Substitutions in a nanobody against ribonuclease P protein

The target is the ribonuclease P protein component from Eubacteriales.

Target sequence: MSKVLTLKKRKNFRQVYKYGFFVSNRLLVLYFLKNKENKKGHFGFVVSKKVGKAVVRNRLRRLLKEVCRLNEAIFPKDYNIVILARKGAAKESYHSLKMCLLKLSKNAQEKGGFNVN

Starting nanobody sequence: QVKLEESGGGSVQTGGSLRLTCAASGRTSSINSVGWFRQAPGKEREFVSGINLIDGNTGYADSVKGRFTISRDNAKNTVDLQMNSLKPEDTAIYYCAALWVRPGYDEVDWDLYWGQGTQVTVSS

A model of the two together, with the target as the first chain:
């Protein structure tokens, strides 16, 4: 059973936003930065107040975390990844969000440093 | 707060070149990464190229490597995409995008800005 490591410190989010790259579709933004020390990457899950009320936002955050937990292999192990949810994501199912993240991970691989192997 | 405008699109024959420009205005100080994306009729929008404005690192989709070059001009607040050896498959509306994150927040006041797009048409 895999366990998703999460970003804990505000500075680690800032490093991803400052030095990372992003890919996006209508539902999600996937922001990523390679961890140069070969350390296992961590995930951040960001759902703004614009998406909805607290119950909706918390459900979406938990759902995105669960998708990443069960599908960790679609992401490279040495990247810090911040997943930003756009407003449309709140109504989406687990399967829809999983397919969205698979497509975004493929797009990120084409950015010349984001490898799934 | 941030406005992106694409320019430089048009029609060319196979093998031709175009240079696209993404001009950013407004509160651009919190934009650290810019991407070019494209969308052909009936297809999903796809990544083309990206650049990090702090360290200058670039990335390219495999389909455009060696033919497209992304660059920045920090003085003009522009990001350019030089497109050489164009093919009919490159025909699409090209969009630039930037992600704005509120300064000083770990969380969660962010916006994604897109330009309105510029058409690129490559005839055989």

All structures and binding effects here are computed, not measured.

Problem 1. Binder Ser33 rests against target Phe22, while binder Trp110, in CDR3, covers target Val29, Leu84, Ala85 and Arg86 and makes a backbone hydrogen bond to Lys50. Is Ser33Asn + Trp110Ser a predicted upgrade or downgrade?

Solution. A large downgrade, so the starting design stays. The variant cannot be placed reliably on the target, leaving its contacts unknown. Losing the broad indole ring is a plausible cause, though Asn33 may contribute.

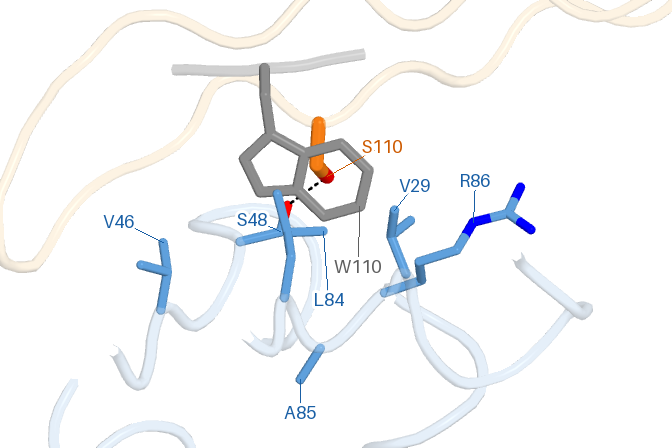
Trp110Ser, with the old side chain gray, the new one orange, and target residues including Val29, Leu84 and Arg86 blue. In every panel, a dashed line is a polar contact in that particular model; the discussion ignores those that don't recur across predictions.

Problem 2. Binder Asp55, in CDR2, grazes target Tyr19, and binder Trp110 lies on the patch around target Leu84. Is Asp55Ser + Trp110Phe expected to strengthen or weaken the complex?

Solution. It strengthens the modelled complex greatly, and both substitutions are kept. Ser55 meets target Lys18 and Tyr19 and hydrogen-bonds to the Lys18 backbone. Phe110 retains target Leu84, Ala85 and Arg86, trading Val29 and Lys50 for Ser48. A smaller ring appears sufficient, but neither substitution can take the credit alone.

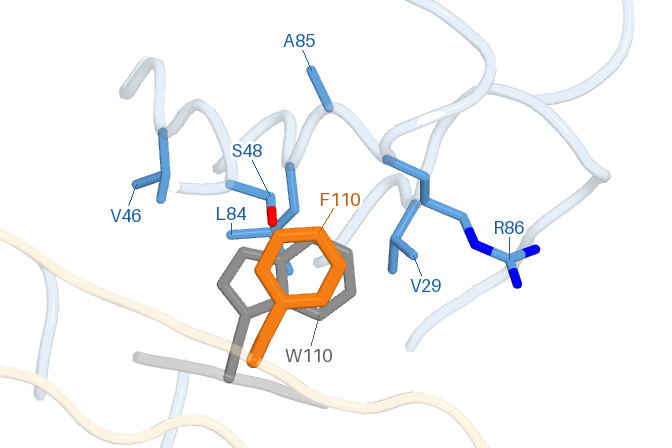
Trp110Phe beside target Ser48, Leu84, Ala85 and Arg86.

Problem 3. Binder Pro103, in CDR3, has no lasting contact with the target. How does Pro103Glu compare with the best design so far in predicted affinity?

Solution. It outperforms that design and is carried forward. Glu103 lies against target Arg14 and Tyr17 and forms a salt bridge with the arginine. The gain probably comes from giving an exposed positive charge a partner.

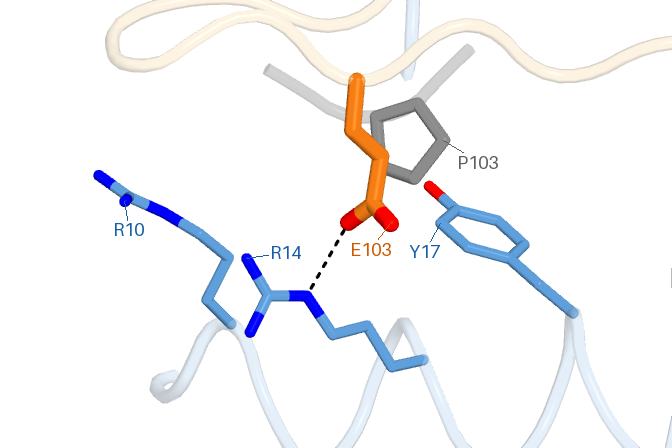
Pro103Glu with target Arg10, Arg14 and Tyr17.

Problem 4. Binder Tyr105, in CDR3, hydrogen-bonds through its backbone to target Arg10. For computed binding, is Tyr105Trp an upgrade or a downgrade?

Solution. Neither; it is a sideways move, and Tyr105 stays. Tryptophan makes the same backbone bond and adds nothing, which suggests that neither ring does much at the interface.

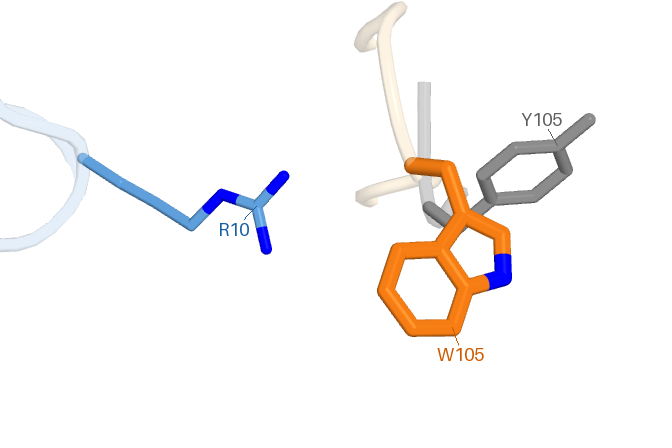
Tyr105Trp near target Arg10.

Problem 5. Binder Ser33, in CDR1, sits against target Phe22. Does Ser33His strengthen or weaken the modelled complex?

Solution. It weakens it in the prediction, so serine stays. His33 still touches target Phe22 and adds a hydrogen bond to the Gly20 backbone, so the contacts do not explain the loss. The site may simply suit a small side chain.

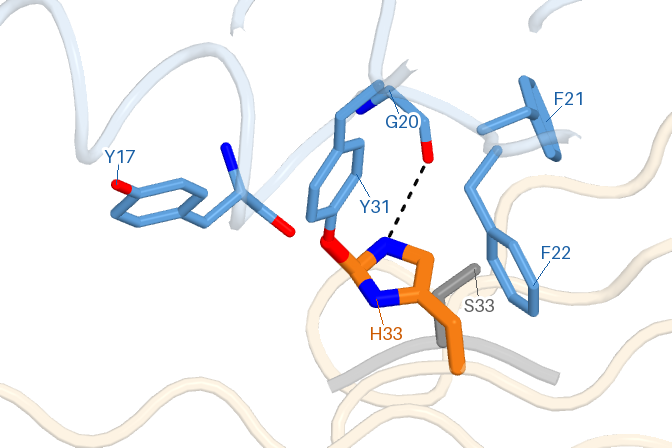
Ser33His among target Gly20, Phe22 and Tyr31.

Problem 6. Binder Asn32, in CDR1, brushes target Tyr17 and Tyr31, while binder Phe110 spans target Val46, Ser48, Leu84, Ala85 and Arg86. How does the predicted affinity of Asn32Asp + Phe110Val compare with that of the best design so far?

Solution. It falls far short, and the pair is dropped. Asp32 gains a salt bridge with target Lys18, but binder Asn52 and Ser55 lose contacts with that lysine. Val110 reaches only target Leu84. Valine is probably too short for this patch, although the disturbance in CDR2 may also matter.

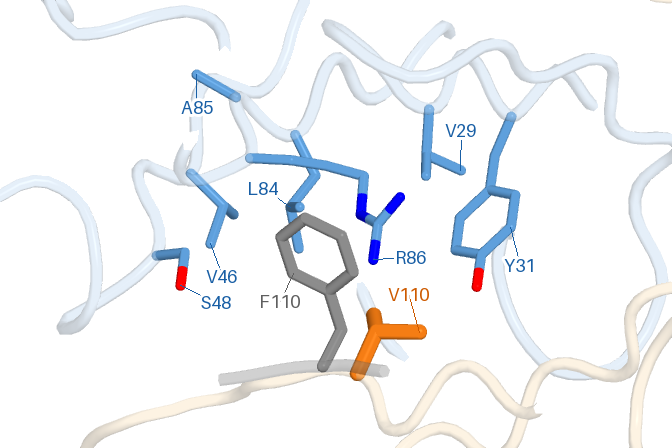
Phe110Val with target Val46, Ser48, Leu84 and Arg86.

Problem 7. Binder Val34 and Gly35, in CDR1, only skim target Phe22. Is Val34Ile + Gly35Leu an upgrade or a downgrade for predicted binding?

Solution. A large downgrade, and neither is kept. Ile34 has no stable contact, while Leu35 presses against target Phe22. The nanobody shifts, and its framework Phe37 loses target Phe22 and Val23. Leucine likely fills space that glycine leaves for the target's ring.

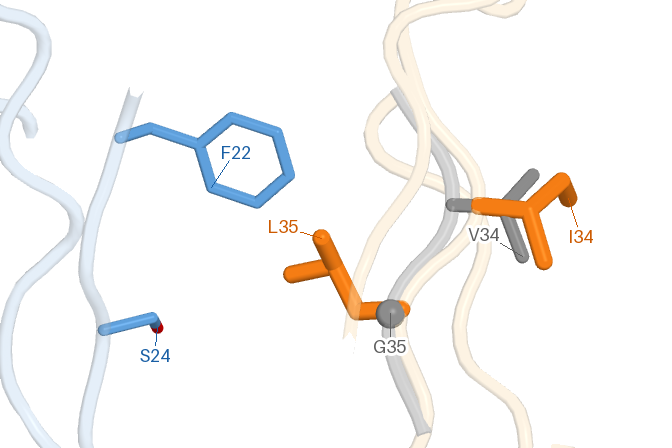
Val34Ile + Gly35Leu near target Phe22 and Ser24, with the earlier binder overlaid on the new pose.

Problem 8. Binder Ala97, at the base of CDR3, contacts target Phe22. Is Ala97Gly predicted to strengthen or weaken the complex?

Solution. It does neither, and alanine stays. Gly97 hardly reaches target Phe22, while binder Leu99 picks up target Val29. Either the methyl group contributes little or the new contact offsets its loss.

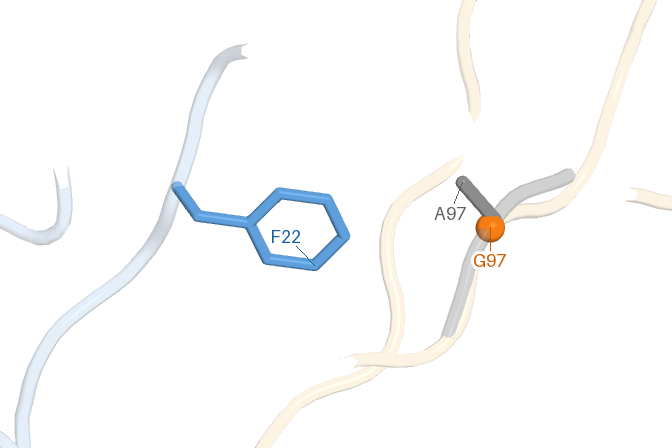
Ala97Gly beside target Phe22.

Problem 9. Binder Gly50, in CDR2, grazes target Phe21. Binder Asp109, in CDR3, touches target Ser48 and Lys49 and hydrogen-bonds to the Lys49 backbone. How does Gly50Tyr + Asp109Tyr compare with the best design so far in expected affinity?

Solution. It falls far below it and is discarded. Tyr50 meets target Phe21, but binder Asn57 loses that ring, and Tyr109 finds no steady partner. The added bulk seems to displace existing contacts, with the blame unresolved between the two sites.

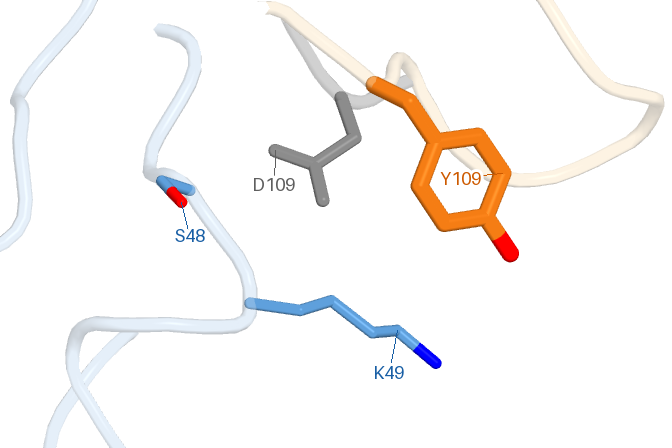
Asp109Tyr with target Ser48 and Lys49.

Problem 10. Binder Ser33 offers a small side chain to target Phe22. Is Ser33Trp a predicted upgrade or downgrade?

Solution. A large downgrade, so serine stays again. Trp33 touches target Phe21 and Phe22, but the binder's framework Phe37 and Phe47 both lose target Val23. Together with the histidine trial, this suggests that the cost at position 33 grows with size.

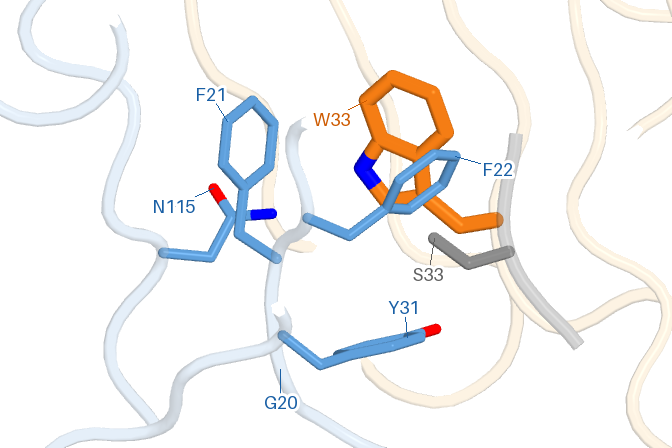
Ser33Trp among target Phe21, Phe22 and Tyr31.

Problem 11. In CDR3, binder Leu99 nestles among target Phe22, Tyr31 and Leu84, and binder Leu112 touches target Phe22 and Arg86. Does Leu99Trp + Leu112Tyr strengthen or weaken the computed complex?

Solution. It is predicted to weaken it greatly, and both leucines stay. Trp99 hydrogen-bonds to target Tyr31, and Tyr112 reaches target Ser48, Lys50 and Lys87. However, the nanobody moves, and its Phe37 leaves target Phe22 and Val23. The larger rings probably prevent the original close fit.

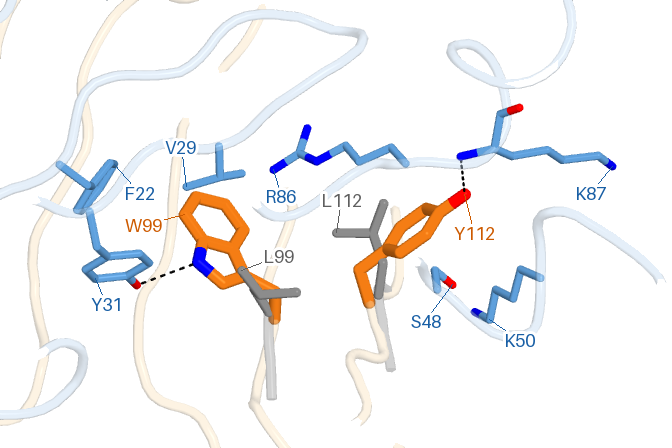
Leu99Trp + Leu112Tyr near target Phe22, Tyr31, Lys50 and Arg86, with the earlier binder overlaid on the new pose.

Problem 12. In CDR3, binder Tyr105 makes its backbone bond to target Arg10, and binder Val108 touches target Val46. How does Tyr105Glu + Val108Asp compare with the best design so far in predicted affinity?

Solution. It comes out ahead, and both are carried forward. Glu105 has no lasting contact. Asp108 keeps target Val46, forms a salt bridge with Arg10 and hydrogen-bonds to Tyr17, while binder Glu107 gains a salt bridge with target Arg61. The new polar contacts may help, as may a more acidic loop facing a basic surface; the trial does not separate these.

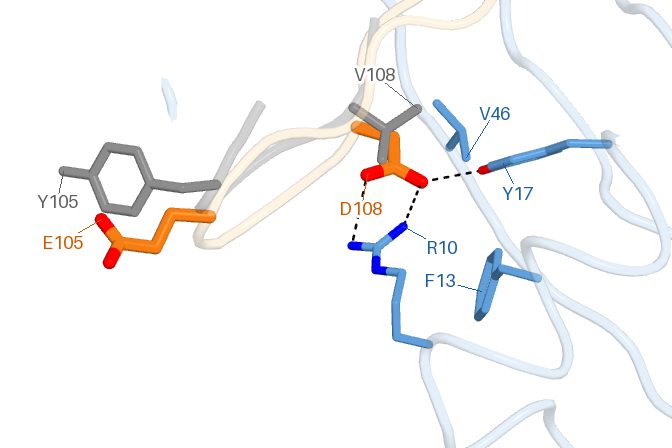
Tyr105Glu + Val108Asp with target Arg10, Phe13, Tyr17 and Val46.

Problem 13. Binder Asp109 hydrogen-bonds to the backbone of target Lys49, and binder Phe110 covers the patch around target Leu84. For modelled binding, is Asp109Gly + Phe110Leu an upgrade or a downgrade?

Solution. A large downgrade, and the pair is set aside. Gly109 lets go of the target, and Leu110 retains only target Leu84. As with valine, an aliphatic side chain seems a poor replacement for a flat ring, though glycine may also loosen the loop.

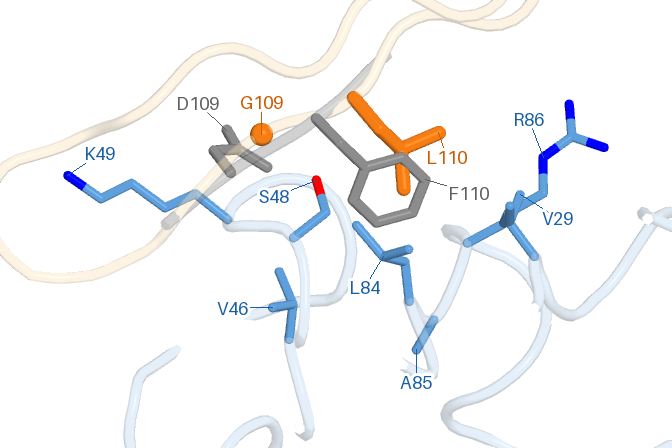
Asp109Gly + Phe110Leu beside target Ser48, Lys49, Leu84 and Arg86.

Problem 14. Binder Leu99 contacts target Phe22, Tyr31 and Leu84, and binder Asp111, also in CDR3, forms a salt bridge with target Lys50. Is Leu99Gln + Asp111Val expected to strengthen or weaken the complex?

Solution. It weakens the modelled complex greatly and is not kept. Gln99 hydrogen-bonds to target Tyr31 and the Tyr17 backbone but loses Leu84. Val111 has no steady partner, and the binder shifts. Burying a polar amide and removing a salt bridge could each be costly.

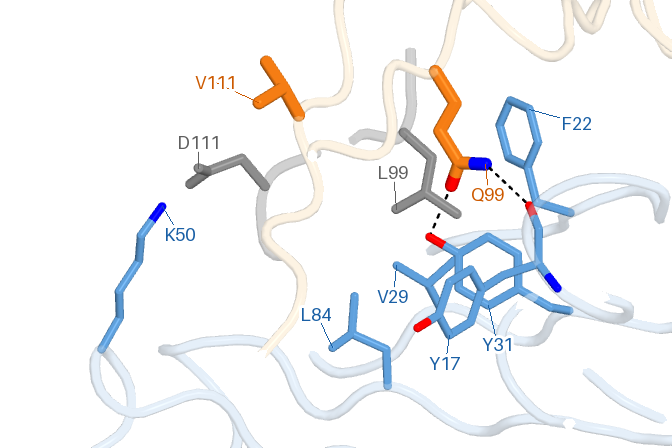
Leu99Gln + Asp111Val with target Tyr17, Phe22, Tyr31 and Lys50.

Problem 15. In CDR2, binder Asn52 hydrogen-bonds to the target backbone at Tyr17, Lys18 and Gly20. Binder Asn57 does so at target Tyr19 and also touches Phe21. How does Asn52Leu + Asn57Trp compare with the best design so far in computed affinity?

Solution. It falls far short, so both asparagines stay. Leu52 lies along target Tyr19 to Phe21, and Trp57 meets target Phe21 and Asn117. The backbone hydrogen bonds disappear, as do those of binder Ser55. Nonpolar contact apparently cannot compensate for leaving those backbone groups unpaired.

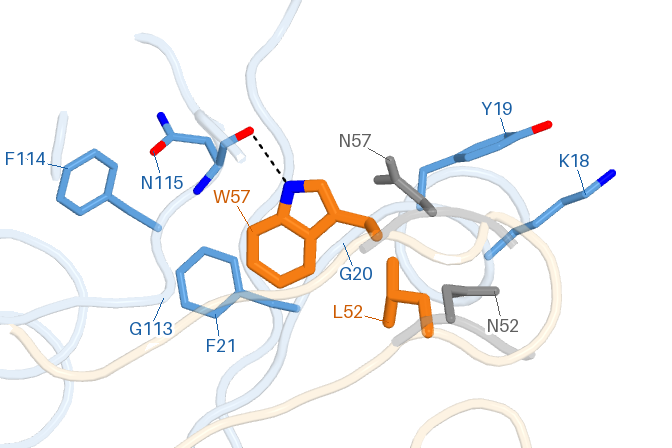
Asn52Leu + Asn57Trp along target Lys18, Tyr19, Gly20 and Phe21.

Problem 16. Binder Gly35 lightly brushes target Phe22, which binder Leu99 contacts along with target Tyr31 and Leu84. Is Gly35Gln + Leu99Tyr a predicted upgrade or downgrade?

Solution. A large downgrade, and both are dropped. Gln35 hydrogen-bonds to the backbone of target Phe22, and Tyr99 to target Ser24, yet binder Phe37 again loses target Phe22 and Val23. Crowding probably outweighs the new bonds.

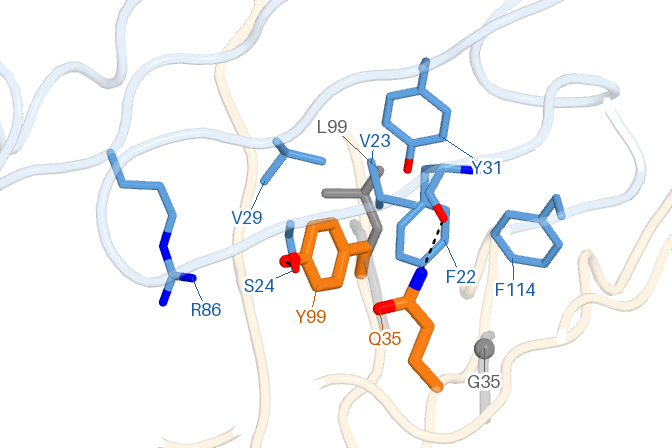
Gly35Gln + Leu99Tyr around target Phe22, Val23 and Ser24.

Problem 17. Binder Ile54, in CDR2, leans on target Lys18. Binder Asp108 pairs with target Arg10, hydrogen-bonds to Tyr17 and touches Val46. Does Ile54Met + Asp108Asn strengthen or weaken the predicted complex?

Solution. It does neither, and the best design so far stands. Met54 keeps target Lys18, and Asn108 keeps target Val46 and the Tyr17 hydrogen bond without the salt bridge. The charge at 108 therefore looks dispensable, unless methionine masks its loss.

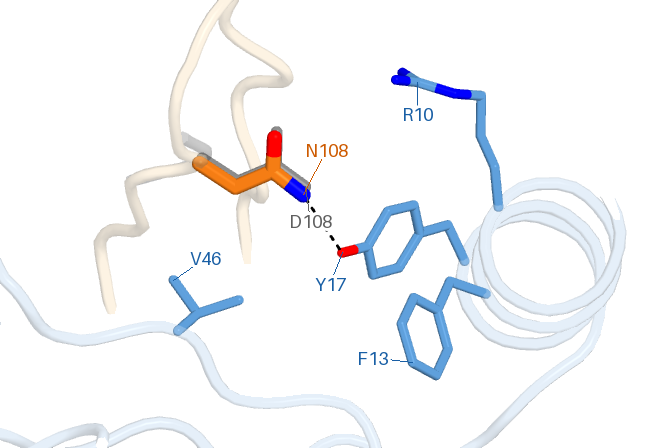
Asp108Asn with target Arg10, Tyr17 and Val46.

The best design overall comes from trial 12 and carries Asp55Ser + Pro103Glu + Tyr105Glu + Val108Asp + Trp110Phe. It is predicted to bind far better than the starting design, with a confidently modelled interface.

Final sequence: QVKLEESGGGSVQTGGSLRLTCAASGRTSSINSVGWFRQAPGKEREFVSGINLISGNTGYADSVKGRFTISRDNAKNTVDLQMNSLKPEDTAIYYCAALWVREGEDEDDFDLYWGQGTQVTVSS

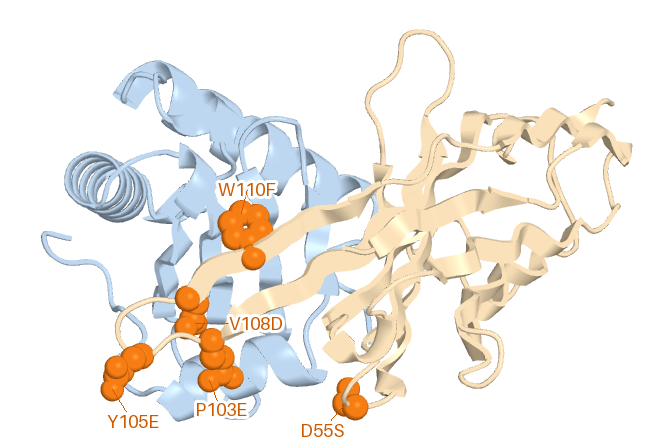
The final complex, with the target pale blue, the binder pale orange and the substituted side chains as orange spheres.

The predictions favor a snug hydrophobic seat for target Phe22 and Val23, built from binder Phe37, Phe47, Leu99 and Leu112, with small residues at 33 and 35. They favor an aromatic ring at binder 110 over target Leu84 to Arg86, and short polar side chains at binder 52, 55 and 57 to pair with the target backbone from Tyr17 to Gly20. An acidic CDR3 suits the basic surface: binder Glu103 meets target Arg10 and Arg14, binder Glu107 meets target Arg57 and Arg61, and binder Asp109 and Asp111 meet target Lys49 and Lys50. At binder 108, a hydrogen-bond partner for target Tyr17 may be enough.

They disfavor bulk at binder 33 and, on the evidence of paired substitutions, larger residues at 35, aromatic or polar replacements for Leu99, loss of the ring at 110, and hydrophobic replacements at 52, 57, 109 or 111. Above all, they disfavor new contacts that come at the expense of the fit around target Phe22 and Val23.